Interviewer: Which surface does this minibinder cover on its target, the 30S ribosomal protein S5 alanine N-acetyltransferase from Maricaulis?

The target is: MNPFDPLPEKPVLTDGAITLRPATMTDMWPVHGWRNGPHVRRNMYTDHPIEPWEHQTWYRIALGDPEREIRIIQCDGRDIGVVILSGIDPRQRSASWAFYIGEADLTGRGVGSAVERLVIDHAFTTLGLETLRCEVLEFNAPVLGLHRKFGFEETDRIENRVRRDGRPVAAICLELQRDRWAGDARQQATG

The 87-residue starting binder is: MSDDDDEEIVLVKVGDDFDVSWEFEIDVDEDFELEITAEGDKVEETVSASSDDSDEANEALDEAIRLALKLLGKHGRATIKKRRLKR

In silico complex, binder last:
């Protein structure tokens, strides 16, 4: 690659008051803070608090990873959370994704639905993917319900994926296919 | 050989993300080699850099990280281990 050619900037994605902007190095410590919030942590595979040096190393690696995309969720211009696409595979035309909202007082205002719409449209249109995947701990009913509303279907269950409060917890694996989204699922989710 | 000769970064796949266990700094007053491994004893790749060129050292680390991410995706675990090279 010619180092003097301008690279295309990643677009900002917008749906009403919700914006997904590309993350930069200046987002490192806000992302750390949100990730370490107790409500976010308990819904992630790794529940212990993330040390600053662990996060710093992770963030630099993840931000530079061409198979990963980190976006900051903004509501009315306020940074409130993170979207991460991972394992973006142009040959298989697939990726996985997850998101978390660090500002708990914004739940129930349609933020999750707007984020989900933006991510799915971005994945299937901008990135040209055919399959979008996610994994969710079985007790996270709000996120499971949200994914199902948008047409994600359970494809697998990973028993004993983590332990919480001394008990084994399964992870639910879900997928959304582009053909389903283009046809019926998008209309059902928005209608 | 010092206690720091085997500094390493260990990446472990956690769902569609990863955890980091260790961190090391590149000591620019000695030449070094980065070994990138997965699944224990197999060396999948090595990257070397001269101590007198900080751009070369950073490029070596960046390349090692790219290789480690590839192995992490394939094997679920990747290690970057720094070894000092004698002059």
């Amino acid at each position: 690659m010619n180092p003097f050619d301008p690279l295309p900037e990643k677009p900002v994605l917008t749906d009403g008051a919700i914006t997904l902007r590309p993350a930069t190095m200046t987002d490192m410590w806000p992302v750390h803070g949100w990730r370490n919030g107790p409500h976010v942590r308990r819904n992630m595979y790794t529940d212990h608090p993330i040390e600053p040096w662990e996060h710093q190393t992770w963030y630099r690696i993840a931000l530079g990873d061409p198979e990963r995309e980190i976006r900051i969720i903004q509501c009315d211009g306020r940074d409130i959370g993170v979207v991460i696409l991972s394992g973006i595979d142009p040959r298989q035309r697939s990726a996985s994704w997850a998101f978390y909202i660090g500002e708990a007082d914004l739940t129930g205002r349609g933020v999750g639905s707007a984020v989900e719409r933006l991510v799915i449209d971005h994945a299937f249109t901008t990135l040209g993917l055919e399959t979008l995947r996610c994994e969710v701990l079985e007790f996270n009913a709000p996120v499971l319900g949200l994914h199902r509303k948008f047409g994600f279907e359970e494809t697998d269950r990973i028993e004993n994926r983590v332990r919480r409060d001394g008990r084994p917890v399964a992870a639910i694996c879900l997928e959304l296919q582009r053909d389903r989204w283009a046809g019926d699922a998008r209309q059902q989710a928005t209608g | 050989m010092s206690d720091d000769d085997d500094e390493e970064i260990v990446l472990v796949k956690v769902g569609d993300d990863f955890d980091v266990s260790w961190e090391f700094e590149i000591d620019v007053d000695e030449d070094f080699e980065l070994e990138i491994t997965a699944e224990g004893d197999k060396v999948e790749e090595t990257v070397s850099a001269s101590s007198d060129d900080s751009d070369e050292a950073n490029e070596a680390l960046d390349e090692a990280i790219r290789l480690a991410l590839k192995l992490l995706g394939k094997h679920g675990r990747a290690t970057i281990k720094k070894r000092r090279l004698k002059r």

Designer: It covers a helical face running from Trp53 to Ala62, nearby loop residues such as Tyr45, Thr46 and Asp65, and strand residues including Arg68 and Ser96. All structures and outcomes here are computed predictions of the interface, not measurements. Each round compares one binder substitution with the template, the best design so far.

Interviewer: What happens with F18Q? The binder's Phe18, in strand 2, rests against the target's Trp58, Ile61, Ala62 and Arg68.

Designer: Predicted affinity falls sharply, and no reliable binding pose emerges. Polar glutamine probably cannot replace an aromatic ring in this largely hydrophobic patch.

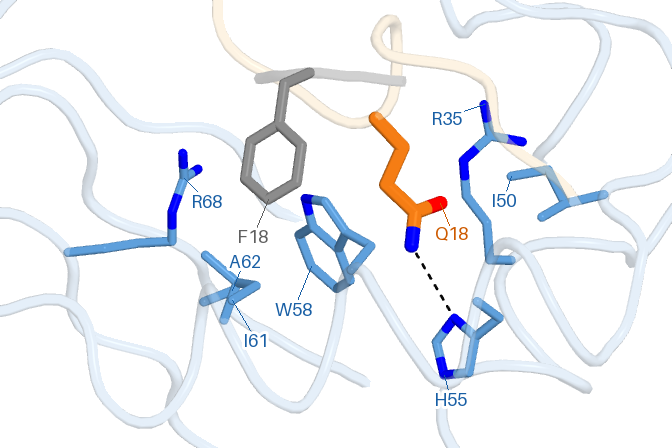
F18Q, with the old side chain gray, the new one orange, and target residues including Trp58, Ile61 and Arg68 blue. Here and below, any dashes link polar atoms that lie close in one sampled model; the text follows the consensus of the predictions, so the two can differ.

Interviewer: Its neighbor Asp19 touches and hydrogen-bonds to the target's Thr46. How does D19L fare?

Designer: It ranks lower, with the binder's placement uncertain. Leucine's side chain cannot hydrogen-bond, which may explain the cost.

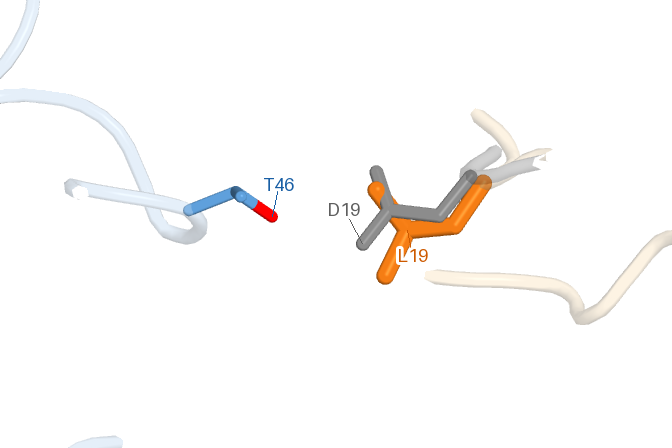
D19L beside the target's Thr46.

Interviewer: In the binder's helix 1, Leu69 lies against the target's Ile61 and Asp65. What about L69V?

Designer: That ranks far lower and yields no dependable complex. The shorter, beta-branched valine may fail to reach Ile61, and it generally suits helices less well.

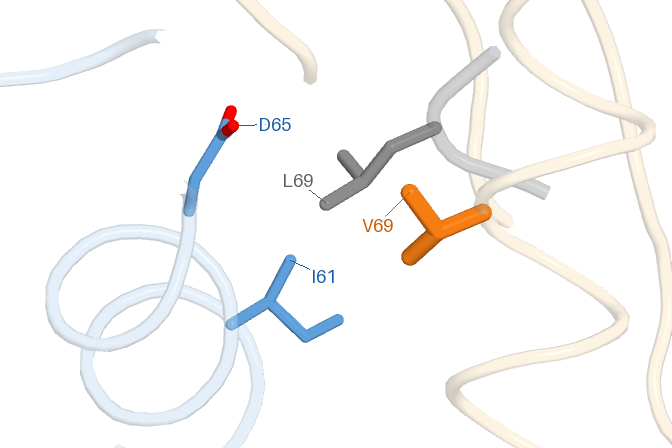
L69V with the target's Ile61 and Asp65.

Interviewer: And V14L, where the binder's strand 1 meets the target's Tyr45?

Designer: Predicted affinity falls steeply. There is no trustworthy pose to inspect, but leucine may be too long here, and it favors strands less than valine does.

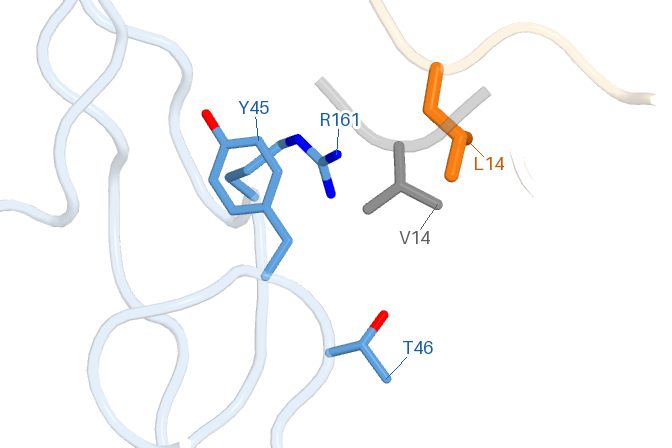
V14L near the target's Tyr45, Thr46 and Arg161.

Interviewer: L69F returns to the leucine facing the target's Ile61 and Asp65. What does a ring do there?

Designer: It ranks far lower, without a settled pose. Since both smaller valine and larger phenylalanine lose, the site seems to need leucine's particular shape.

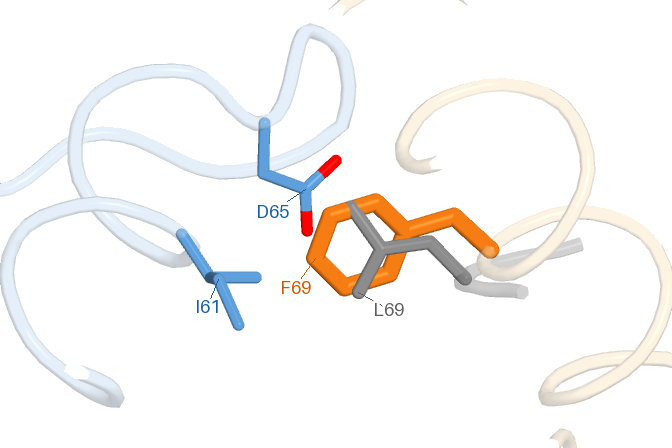
L69F with the target's Ile61 and Asp65.

Interviewer: What about D19H, again replacing the aspartate bonded to the target's Thr46?

Designer: Predicted affinity falls, and the docking is uncertain. Histidine can hydrogen-bond, so this and D19L together suggest that aspartate's size or charge matters too.

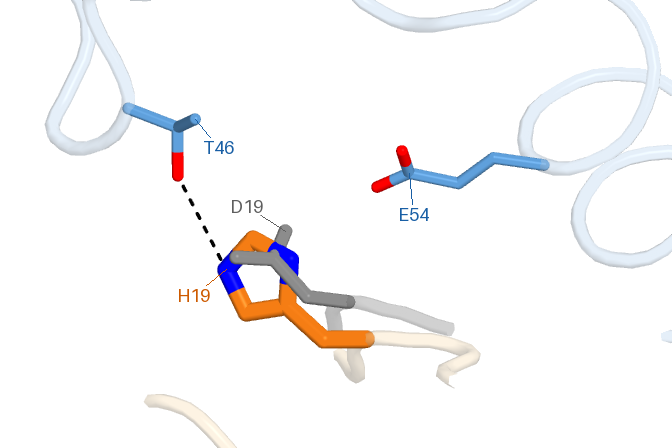
D19H near the target's Thr46 and Glu54.

Interviewer: The binder's Gly73, in helix 1, has no consistent target contact. How does G73K compare?

Designer: It ranks higher and becomes the template. Lys73 forms a salt bridge with the target's Glu67, so the gain likely comes from a long, positive side chain reaching an acidic loop.

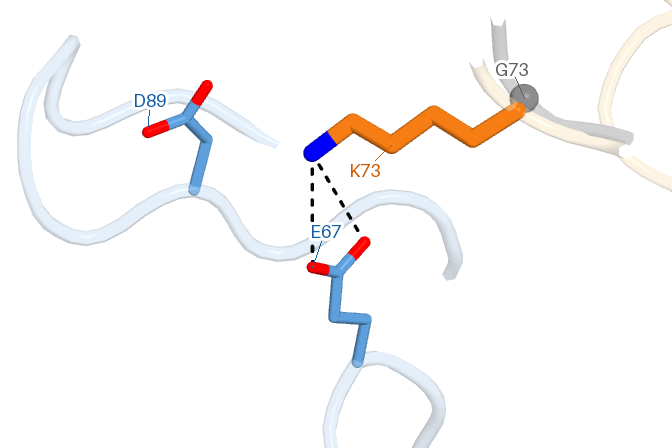
G73K with the target's Glu67 and Asp89.

Interviewer: F18I replaces the ring lying among the target's Trp58, Ile61, Ala62 and Arg68. What follows?

Designer: A large fall in predicted affinity, with no reliable placement. Hydrophobicity alone appears insufficient, perhaps because branched isoleucine lacks the ring's broad, flat face.

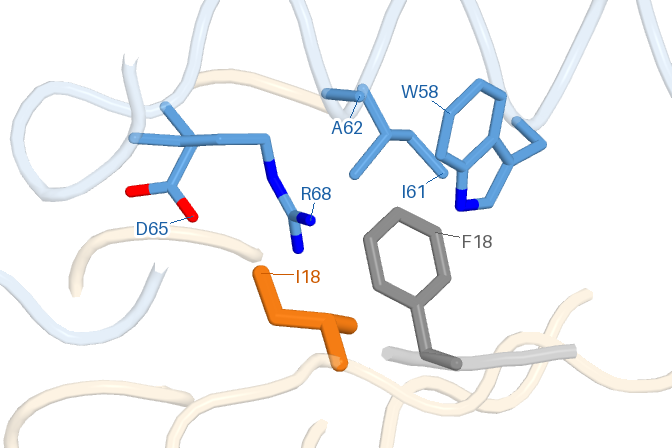
F18I among target residues including Trp58, Ile61 and Arg68.

Interviewer: The binder's loop residue Gly15 only grazes the target's Tyr45, Glu135 and Arg161. What does G15P do?

Designer: It ranks far lower, and its pose is doubtful. Glycine allows backbone angles that proline forbids, so the substitution may distort the turn leading into strand 2.

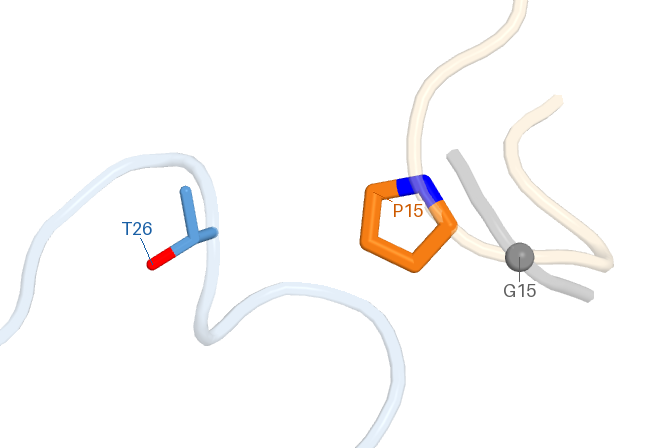
G15P, with the old binder overlaid on the new pose and the target's Thr26 drawn.

Interviewer: Another binder loop residue, Trp22, just brushes the target's Trp53. And W22G?

Designer: Predicted affinity rises, so the template now carries W22G alongside G73K. Gly22 also makes only marginal contact with Trp53, while the binder's Lys73 now packs against the target's Glu67. The local contacts don't explain the gain, though a more flexible loop might let the binder settle better.

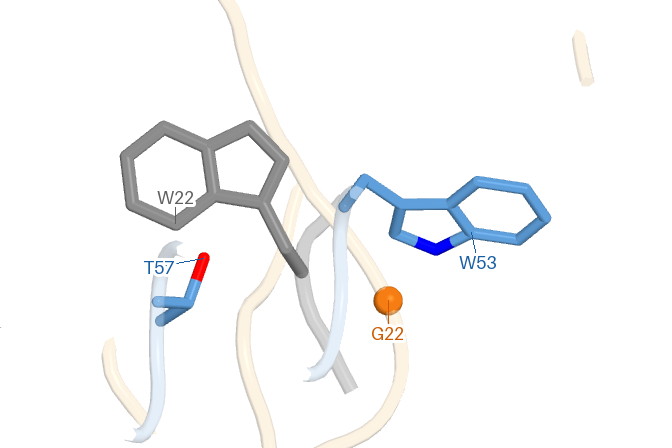
W22G near the target's Trp53 and Thr57.

Interviewer: G22Y changes that glycine, at the edge of the target's Trp53. How does it do?

Designer: It ranks lower, so glycine stays. Tyrosine hardly engages Trp53 either, suggesting that an aromatic ring here adds bulk without useful contact.

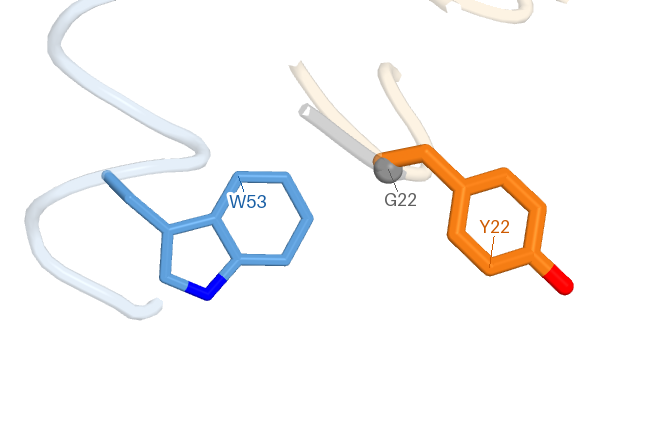
G22Y beside the target's Trp53.

Interviewer: In the binder's strand 2, Asp17 leans on and hydrogen-bonds to the target's Trp58. What about D17Y?

Designer: Predicted affinity falls a long way. Tyr17 loses Trp58 and merely skims the target's Arg68. The binder's Val14 also loses its packing on Tyr45, and its Asp19 the bond to Thr46. Although the binder's Asp16 gains contacts, including a salt bridge to the target's Arg133, the bulky ring probably shifts this whole hairpin out of place.

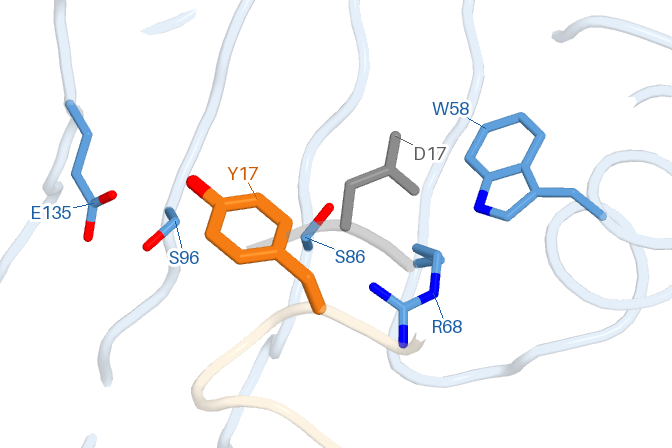
D17Y with target residues including Trp58, Arg68 and Ser96.

Interviewer: F18Y adds a hydroxyl to the ring contacting the target's Trp58, Ile61, Ala62 and Arg68. What is the result?

Designer: It ranks far lower. Tyr18 keeps Ile61 and Arg68 and hydrogen-bonds to the target's Asp65, but leaves Trp58 and Ala62. Despite new contacts with the target's Arg60 and Arg133, the binder's Asp16 loses its backbone hydrogen bond to Arg68, and its Val14 comes off Tyr45. Accommodating the hydroxyl likely pulls the ring from its hydrophobic seat.

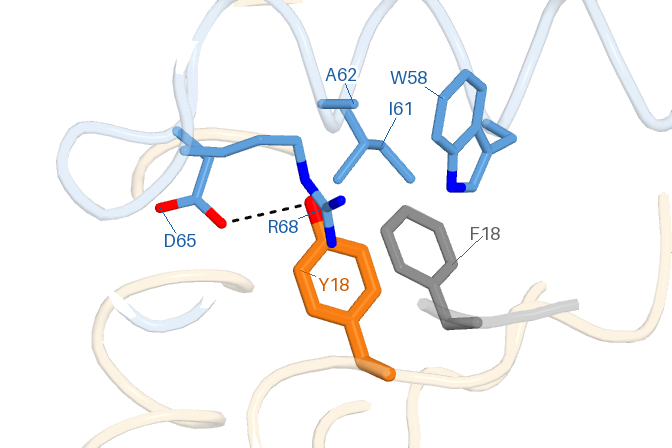
F18Y with target residues including Trp58, Asp65 and Arg68.

Interviewer: F18I comes up again, now on the template with Gly22. What happens when the ring against the target's Trp58 and Ile61 goes this time?

Designer: Again predicted affinity falls sharply, with no convincing pose. The preference for phenylalanine holds in both backgrounds.

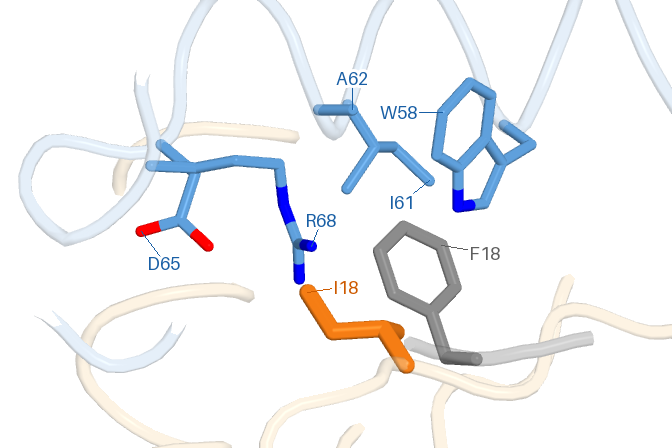
F18I near target residues including Trp58, Ile61 and Ala62.

Interviewer: The binder's Ile65, in helix 1, touches the target's Ile61. How does I65F fare?

Designer: It ranks higher and joins the template. Phe65 keeps Ile61 and extends to the target's Thr57 and Arg60. The binder's Val20 now meets the target's Glu54, and its Lys73 gives up packing on Glu67 but keeps that salt bridge and adds one to the target's Asp65. The broader ring probably covers the target helix more fully.

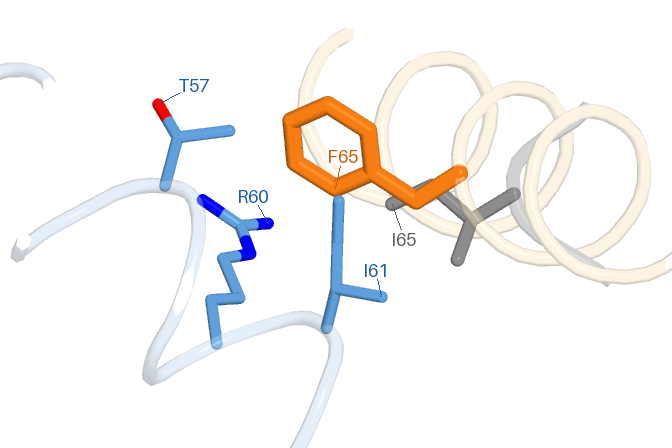
I65F with the target's Thr57, Arg60 and Ile61.

Interviewer: And A78V, at a position in the binder's strand 5 with no persistent target contact?

Designer: That round ranks lower, so alanine stays. Val78 makes no lasting contact either. The binder's Leu61 reaches the target's Arg60, but its Phe65 loses Thr57 and its Lys73 loses the bridge to Asp65. Extra bulk within the binder may nudge helix 1.

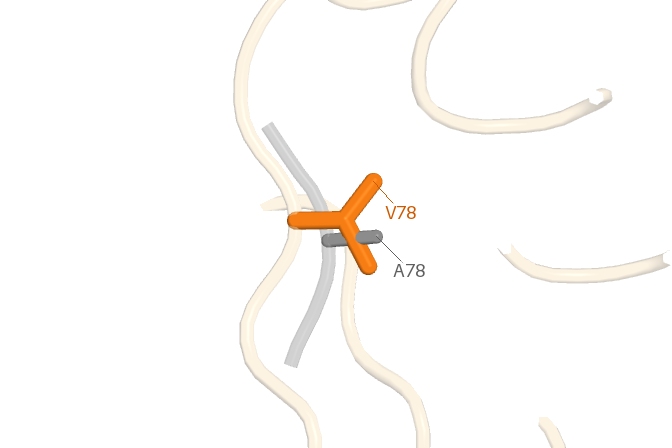
A78V, with no target residue close enough to draw.

Interviewer: Which design ranks highest overall?

Designer: The one carrying W22G, I65F and G73K. It ranks far higher than the start, and its interface is confidently predicted.

Its sequence is: MSDDDDEEIVLVKVGDDFDVSGEFEIDVDEDFELEITAEGDKVEETVSASSDDSDEANEALDEAFRLALKLLKKHGRATIKKRRLKR

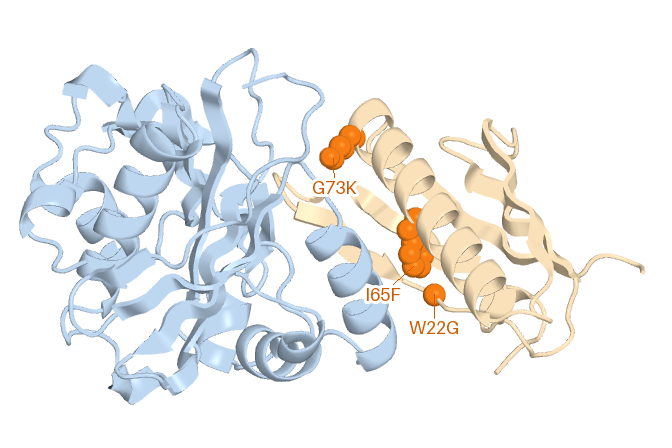
The whole final complex, with the target pale blue, the binder pale orange and side chains that differ from the start as orange spheres.

Interviewer: So what does this target want from a binder?

Designer: The predictions favor a closely fitted hairpin, with phenylalanine at binder position 18 against the target's Trp58, Ile61 and Arg68. They also favor a compact valine at 14 on the target's Tyr45, and aspartates at 17 and 19 hydrogen-bonding to its Trp58 and Thr46. On the binder's helix, they favor phenylalanine at 65 and leucine at 69 around the target's Ile61, with lysine at 73 reaching its acidic Asp65 and Glu67.

Small residues are preferred at binder positions with little direct contact: glycine at 15 and 22, and alanine at 78. The predictions argue against proline in the turn, aromatic bulk at 17 or 22, and even conservative-looking substitutions at 14, 18 and 69.